# Designing a minibinder against the cyclophilin-like domain-containing protein of *Sphingomonas oleivorans*

Target, a cyclophilin-like domain-containing protein: MTMNIIVDGTPVKAVLEDNPTSRDFVALLPMTVQFEDFAGREKISHLAPRRLSTEGRTTDYAANVWDITYYVPWGNIAIFYKGYEPSRDLIKMGRIVSGQQALMRSGSFSARIERAD

Starting binder: MSREELLELAKRVRREVNEVAEEAVELAENEEIAEDMLDLFAVMSELIMAREKVKETGEGREELEKLIEIAKKLAEKLMERVEEEEEAEEAEAQ

The predicted pose of the binder on its target:
């Protein structure tokens, strides 16, 4: 599964895992979301009150730089631009494969997310 | 308290906040709960950065202490709204 995150017309390409969480997310596409910075480590978008499946939750997943994840306690998508320690609260959804510099904007910004097949 | 104790307190507060958030997210169609969640989330972003600064440099302890207190107060407020909403939902289900 592949998708594009489009920021001001610039595509950021992502490859998604095939798991219950990623399938739930793809079923919401296409969508427009807001991204903002969290803690100087990640770009996040709140999905609440929409929820994704947590069946893929594991005990010790450590997000790599440019992983796309679901943070279970807050119901948000998180894209990491710095490494993260192992956590039970994250589910890997996929990763960015190109165009990631478009996400390195200050402040909050809008993005369109759509399937790219 | 020692630097190490402060850093551990911040970690414990983060876990406590996440427990409240996980309940609150189920009720985020309630606009007041959603707004309180976003306020708390913004404070937690600052708290995590402040803890990192104390851990790496030893500086900024007063700011981390302030953020811990703010986070605890916001988490208590959110929990109260969650409990009120859960009670109202239980009453309707009967």
């Amino acid at each position: 599964m592949t998708m594009n995150i489009i920021v001001d017309g610039t595509p950021v390409k992502a490859v998604l895992e095939d798991n219950p969480t990623s399938r739930d997310f793809v079923a919401l596409l296409p969508m427009t979301v807001q991204f903002e910075d969290f803690a100087g480590r990640e770009k996040i978008s709140h999905l609440a009150p929409r929820r994704l499946s947590t069946e893929g939750r594991t005990t010790d997943y450590a997000a790599n730089v440019w992983d796309i994840t679901y943070y279970v306690p807050w119901g948000n998508i998180a894209i990491f631009y710095k490494g993260y320690e192992p956590s039970r609260d994250l589910i890997k959804m996929g990763r960015i494969v190109s165009g990631q510099q478009a996400l390195m904007r200050s402040g909050s910004f809008s993005a369109r997310i759509e399937r790219a097949d | 308290m020692s630097r190490e104790e402060l850093l551990e307190l911040a970690k414990r507060v983060r876990r406590e906040v996440n427990e409240v958030a996980e309940e609150a997210v189920e009720l985020a169609e309630n606009e007041e709960i959603a707004e309180d969640m976003l306020d708390l989330f913004a404070v937690m972003s600052e708290l995590i950065m402040a803890r990192e600064k104390v851990k790496e440099t030893g500086e900024g302890r007063e700011e981390l202490e302030k953020l811990i207190e703010i986070a605890k107060k916001l988490a208590e407020k959110l929990m109260e709204r969650v409990e009120e909403e859960e009670e109202a939902e239980e009453a309707e289900a009967q």

Structures and binding effects alike are computed here, not measured, so read every outcome as a prediction.

## Helix 2 beside A39, helix 1 beside P73

According to the structural model, S45→F/M49→E sharply decreases predicted binding to the target. Both positions are on the binder's helix 2. In the starting design, which is the first running best, S45 touches the target's F38 and its side chain hydrogen-bonds to the backbone of A39, while M49 packs against A39. With the swaps, the model no longer places the binder confidently, so no new contacts can be read. Phenylalanine cannot make serine's hydrogen bond, and glutamate puts a charge where a greasy side chain sat; either may contribute. The starting design stays the running best.

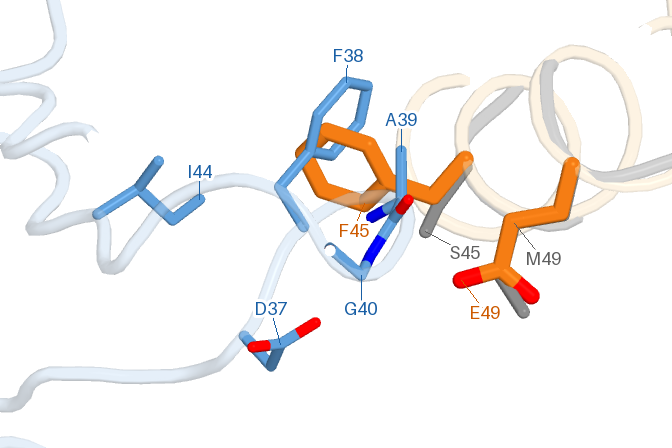
S45→F/M49→E laid onto the earlier pose near target residues D37, F38, A39, G40 and I44, with old side chains gray, new ones orange and the target's blue. Only one of the repeated predictions is pictured each time, with dashes for its possible hydrogen bonds; only those that persist from model to model count as bonds in the text.

In our computational screen, E22→T was predicted to weaken binding by a wide margin. E22, on helix 1, forms a salt bridge with the target's R57, lies against P73, and shares a backbone-to-backbone hydrogen bond with P73. The variant has no reliable pose. Threonine is shorter than glutamate and uncharged, so it cannot keep the salt bridge, though the contacts don't show whether that accounts for so large a drop. E22 stays.

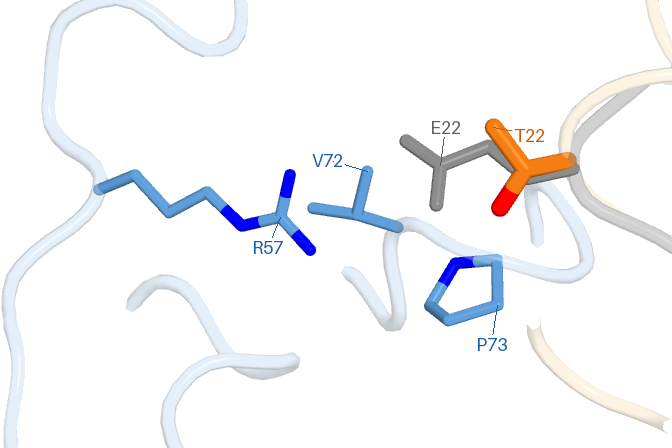
E22→T laid onto the earlier pose, near target residues R57, V72 and P73.

## Helix 2 across from W74

The next candidate tries L40→F; predicted binding to the target drops steeply, per model. L40 sits on helix 2 and rests against the target's W74. Swapping one hydrophobic side chain for another might look harmless, yet the modelled complex loses its definition. Phenylalanine is bulkier and more rigid than leucine, so a poor fit beside W74 is a reasonable inference. L40 is kept.

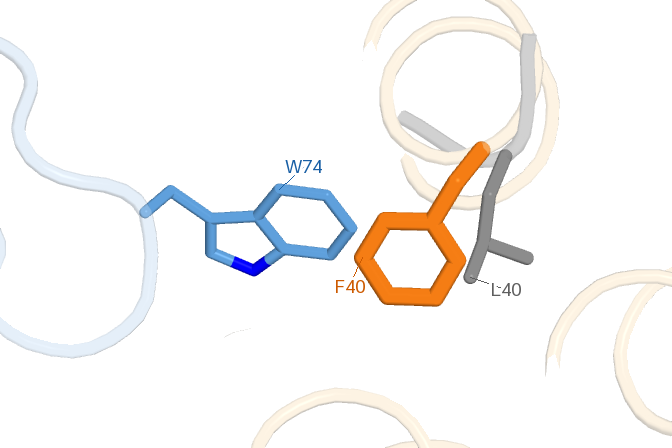
L40→F laid onto the earlier pose, beside the target's W74.

For M37→I, the predicted affinity flag points down, and far down. M37 is another helix 2 residue that covers W74. Isoleucine is also hydrophobic, but it is shorter and branches close to the backbone, so it may reach the tryptophan less well than the long, flexible methionine. Again the model settles on no dependable arrangement, and the running best is unchanged.

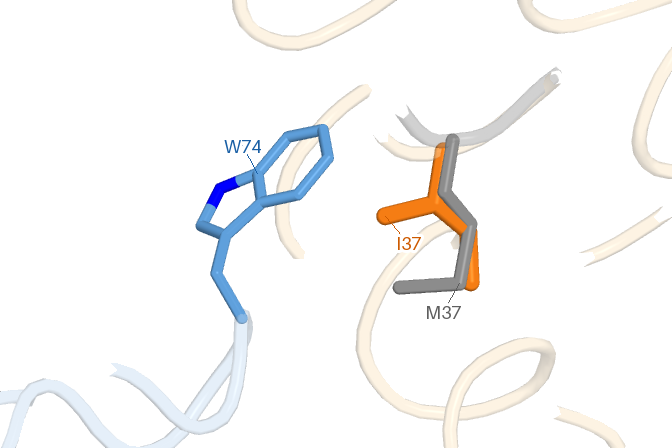
M37→I laid onto the earlier pose, beside the target's W74.

For M44→W, the binding outlook is predicted to be negative, a plain loss and not a collapse. In the running best, M44 on helix 2 only grazes the target's F38 and W74. Tryptophan packs firmly against both. Elsewhere, though, R14 loses its hydrogen bond to Y84, S45 loses its bond to the backbone of A39, and I48 comes away from A39. The large new side chain probably shifts its surroundings, costing more than it adds. M44 remains.

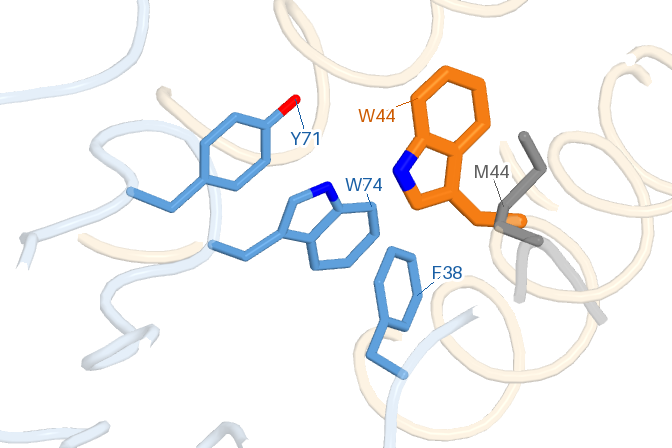
M44→W near target residues F38, Y71 and W74.

## The binder's loop beside P49 and R51

With A28→M/M44→L, this binder is predicted to grip the target far worse. A28 lies in the loop after helix 1 and packs against the target's P49; M44 makes only its light contacts with F38 and W74. The variant's pose is too uncertain to interpret. Methionine is much larger than alanine, so crowding at P49 is possible, but the pair cannot show which swap does the harm. Neither is carried forward.

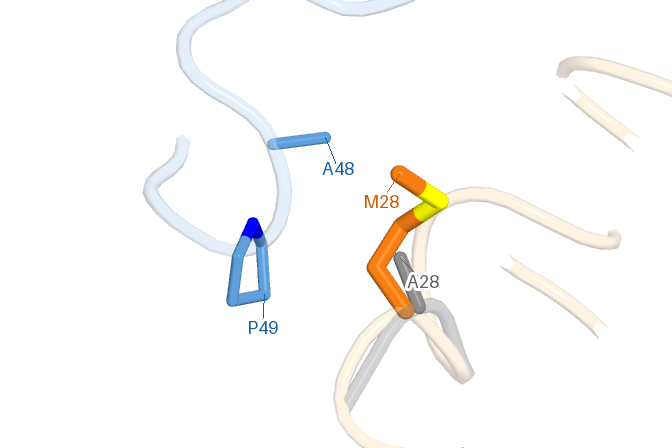
A28→M laid onto the earlier pose, near target residues A48 and P49.

According to the structural model, E29→M/L38→F decreases predicted binding by a large margin. E29, in the same loop, touches P49, and L38, on helix 2, packs against the target's H46. No trustworthy pose survives the double swap. Both new side chains are hydrophobic, and nothing in the contacts separates their effects or explains the loss. The running best keeps E29 and L38.

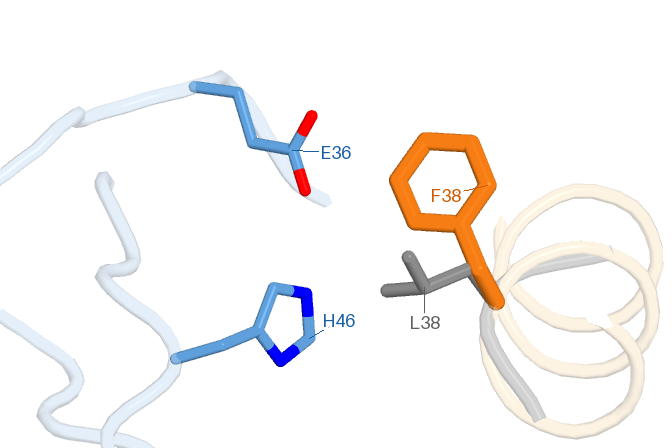
L38→F laid onto the earlier pose, near target residues E36 and H46.

In our computational screen, A28→F was predicted to weaken binding severely. This candidate changes the loop's alanine alone. A28 makes a small, close contact with P49, and phenylalanine brings a whole aromatic ring to that spot. The model cannot then settle the complex, which is consistent with too little room for a large side chain. Alanine stays.

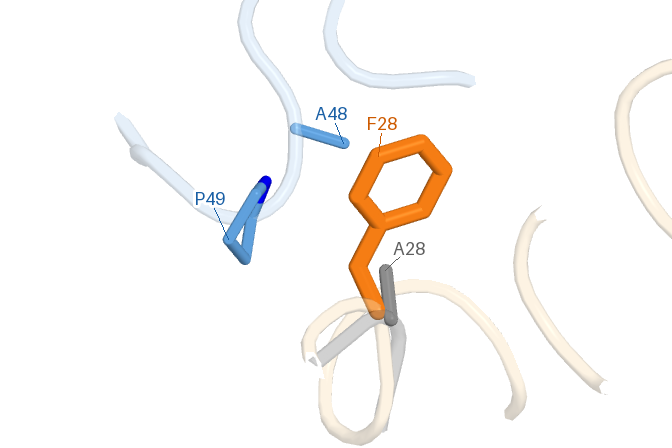
A28→F laid onto the earlier pose, near target residues A48 and P49.

The following candidate tries E22→D/E26→D; predicted binding drops heavily, per model. In the running best, E22 pairs with the target's R57 and E26, in the loop, pairs with the target's R51. Aspartate keeps the negative charge but is shorter, so one or both salt bridges may fall out of reach. With no confident placement, that remains an inference, and the two positions cannot be told apart. Both glutamates stay.

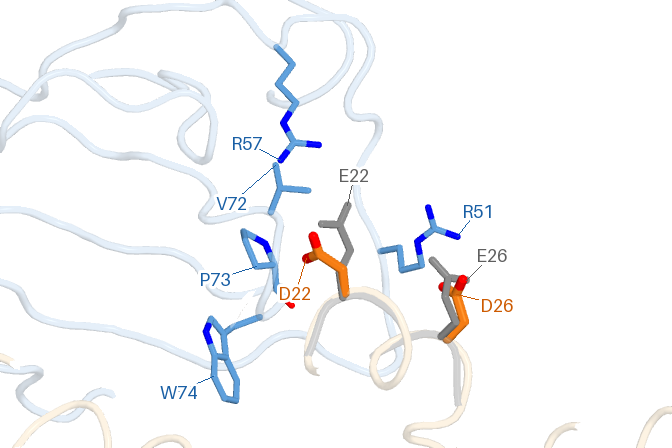
E22→D/E26→D laid onto the earlier pose, near target residues R51, R57, V72, P73 and W74.

## F41 and its neighbors

For F41→N/S45→K, the predicted affinity flag reads flat. F41, on helix 2, spans the target's F38, I44, H46 and W74; asparagine keeps only the W74 contact. K45 still lies along F38 but no longer bonds to the backbone of A39. So much lost contact would suggest a weaker complex, and the contacts listed don't explain why the prediction holds level. With no gain to justify the change, the running best keeps F41 and S45.

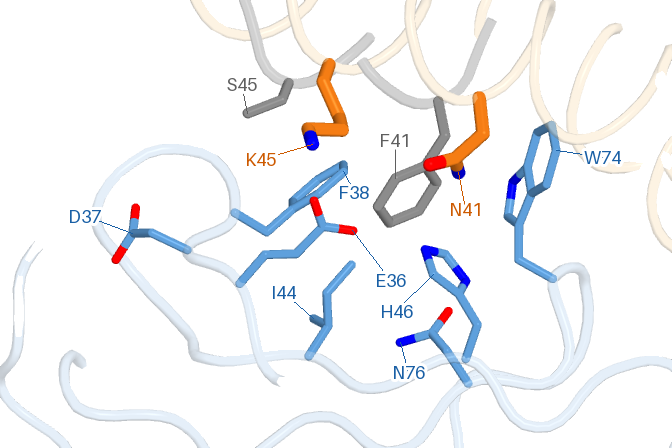
F41→N/S45→K near target residues E36, D37, F38, I44, H46, W74 and N76.

For A21→L/E22→M, the binding outlook is predicted to be strongly negative. The two residues are adjacent on helix 1: A21 packs against W74, and E22 holds R57 and P73. Leucine adds bulk, while methionine is about as long as glutamate but has neither its charge nor its polarity. Either change could disturb this stretch, and the poorly defined pose doesn't say which matters. Both original residues stay.

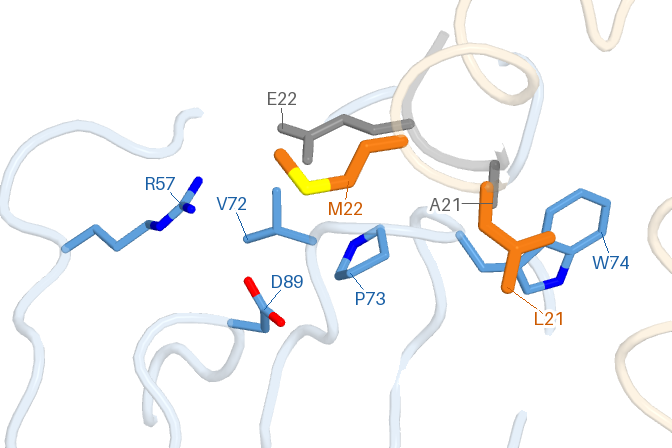
A21→L/E22→M near target residues R57, V72, P73, W74 and D89.

With A21→L/F41→H, this binder is predicted to grip the target worse, though less drastically. L21 gains a contact with P73 while keeping W74. H41 keeps F38, I44 and W74 but loses H46. Around them, V17 and L40 come away from W74, and N18 loses its hydrogen bond to W74. The added bulk of leucine may push helix 1 out of place, but the paired swap leaves that unproven. Neither is adopted.

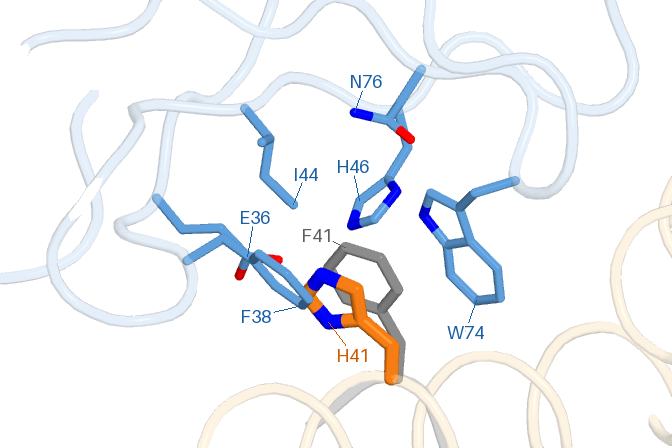
F41→H near target residues E36, F38, I44, H46, W74 and N76.

## Helix 1 at Y71

According to the structural model, N18→D greatly increases predicted binding to the target. N18 hydrogen-bonds to the target's Y71 and W74 and touches P73. Aspartate keeps all of this and also packs against Y71. Away from the swap, the binder's E52 on helix 2 gains a salt bridge with the target's R41. One feature counts the other way: D18 sits near the target's D89, and like charges repel. The new contacts may help, but they don't fully explain so large a gain. N18→D is carried forward, and this design becomes the running best.

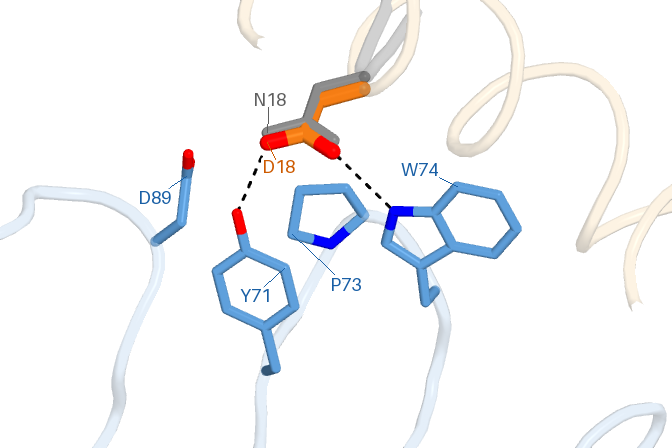
N18→D near target residues Y71, P73, W74 and D89.

## W74 again, and the charged residues around it

In our computational screen, M37→Y was predicted to leave binding about unchanged. Y37 still covers W74, adds contact with A48, and hydrogen-bonds to the backbone of W74. V25 gains contacts with A48 and W74, and the backbone of E22 bonds to the target's R51, but E22 loses its salt bridge with R57. Gains and losses may roughly cancel. M37 stays in the running best.

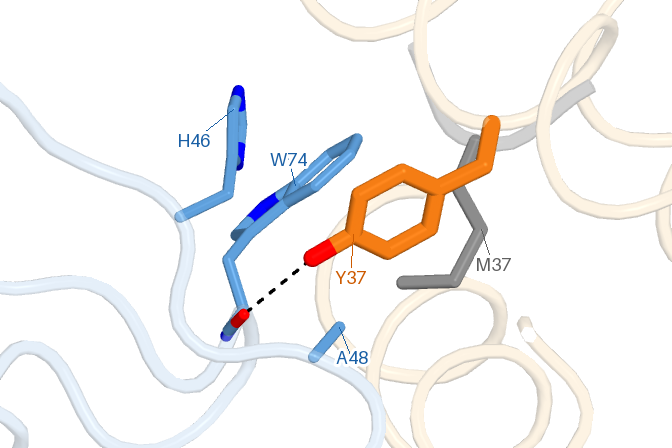
M37→Y near target residues H46, A48 and W74.

Next comes E52→Y; predicted binding drops, per model. E52 on helix 2 holds the target's R41 through a salt bridge. Tyrosine still packs against R41 but has no negative charge to pair with it. R14 gains contact with Y84, and K55 gains a salt bridge with E85, yet neither appears to make up for the lost charge pairing. E52 is retained.

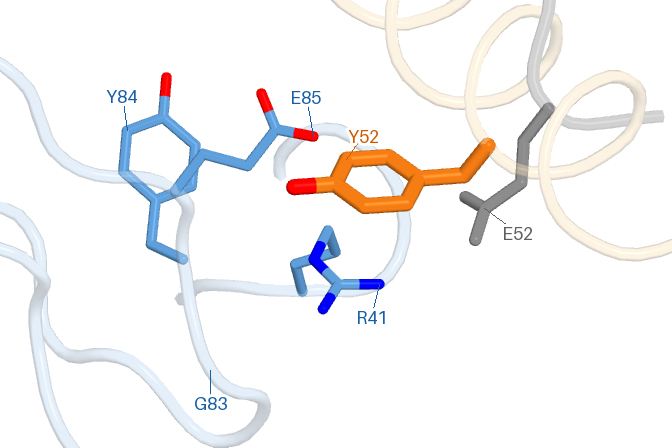
E52→Y near target residues R41, G83, Y84 and E85.

For E22→Q/E52→D, the predicted affinity flag points up, a plain gain. Q22 gives up the salt bridge with R57; its backbone keeps the bond with the backbone of P73 and adds one to the target's R51. D52 keeps the salt bridge with R41. V25 now reaches A48 and W74, and M44 packs against F38, while V17 leaves W74 and L38 leaves H46. The extra contacts may outweigh the lost ones, but credit cannot be divided between the swaps. Both are carried forward in the new running best.

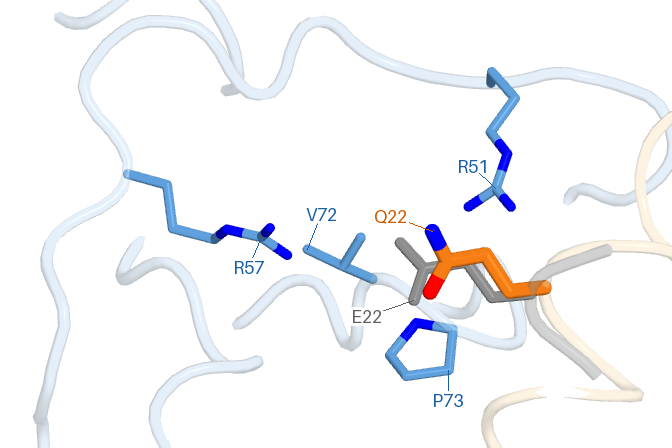
E22→Q near target residues R51, R57, V72 and P73.

## Helix 2 from F38 to E85

For F41→R/M44→F, the binding outlook is predicted to be negative. R41 of the binder keeps contact with F38, H46 and W74 and gains a hydrogen bond to N76, but loses I44. F44 still packs against F38. Placing a charged side chain among largely hydrophobic contacts may be costly, though the pairing leaves the cause open. The running best keeps F41 and M44.

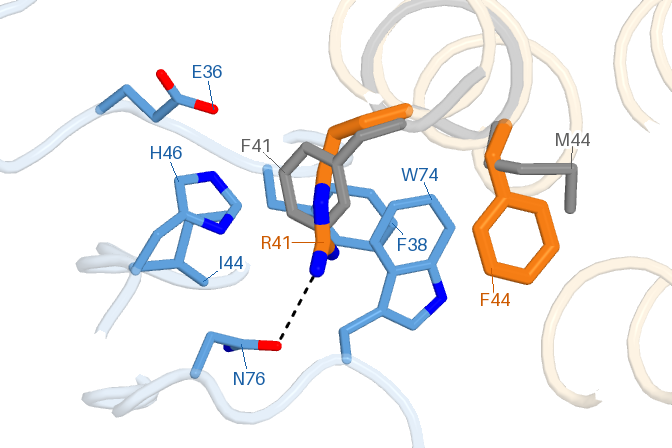
F41→R/M44→F near target residues E36, F38, I44, H46, W74 and N76.

With R51→I, this binder is predicted to grip the target worse. The binder's R51, on helix 2, forms a salt bridge with the target's E85 despite sitting near the like-charged R41. Isoleucine relieves that repulsion but makes no lasting contact of its own. V17 regains W74 and L38 regains H46, while V25 loses A48 and W74, and Q22 loses its backbone bond to the target's R51. The missing salt bridge is a likely part of the cost. The binder's R51 stays.

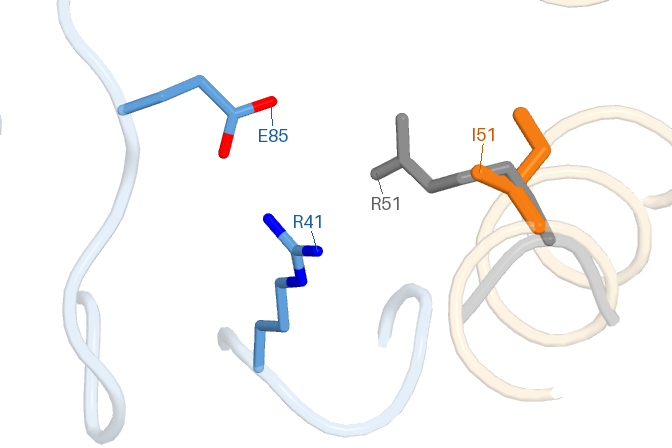
R51→I near target residues R41 and E85.

## The final design

The overall best carries N18→D, E22→Q and E52→D, and its predicted binding is far better than the starting design's.

Final binder: MSREELLELAKRVRREVDEVAQEAVELAENEEIAEDMLDLFAVMSELIMARDKVKETGEGREELEKLIEIAKKLAEKLMERVEEEEEAEEAEAQ

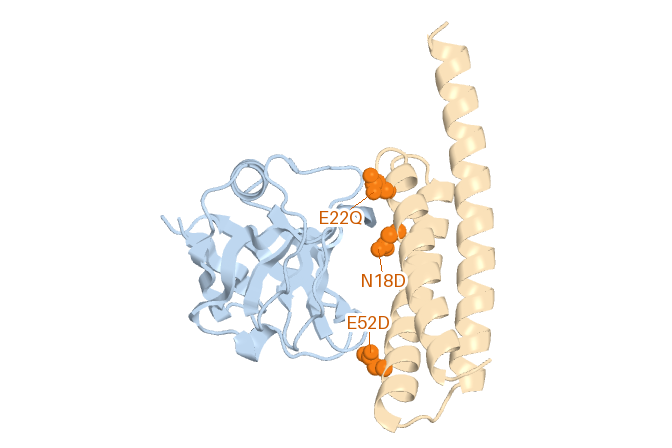
The whole final complex, with the target pale blue, the binder pale orange, and the side chains that differ from the start shown as orange spheres.

## What this target wants from a binder

The predictions favor two helices closing over the target's W74 and F38, with charged and polar contacts around them. On helix 1, position 18 favors aspartate, the clearest single lesson: it bonds to Y71 and W74, despite the nearby D89. Position 22 seems to want a side chain both long and polar. Threonine alone fares badly, aspartate and methionine fail only in pairs, and glutamine succeeds alongside E52→D.

On helix 2, the model favors leucine at 40 and a long side chain at 37, where methionine and tyrosine score alike and isoleucine does not keep up. Methionine suits 44: tryptophan alone is worse, and leucine and phenylalanine appear only in losing pairs. Phenylalanine at 41 makes broad contact, but the level result for asparagine, paired with lysine at 45, leaves its importance in doubt.

Charge should match the target's own. An acid at 52 faces R41, and arginine at 51 faces E85; replacing either with an uncharged side chain is predicted to cost binding. In the loop, keep position 28 small beside P49.

Above all, avoid adding bulk just to gain contact. Large side chains at 28, 40 and 44 each lose on their own in the model, even where the new residue packs well. Positions 21, 26, 29, 38, 45 and 49 were changed only in pairs, so advice there stays tentative.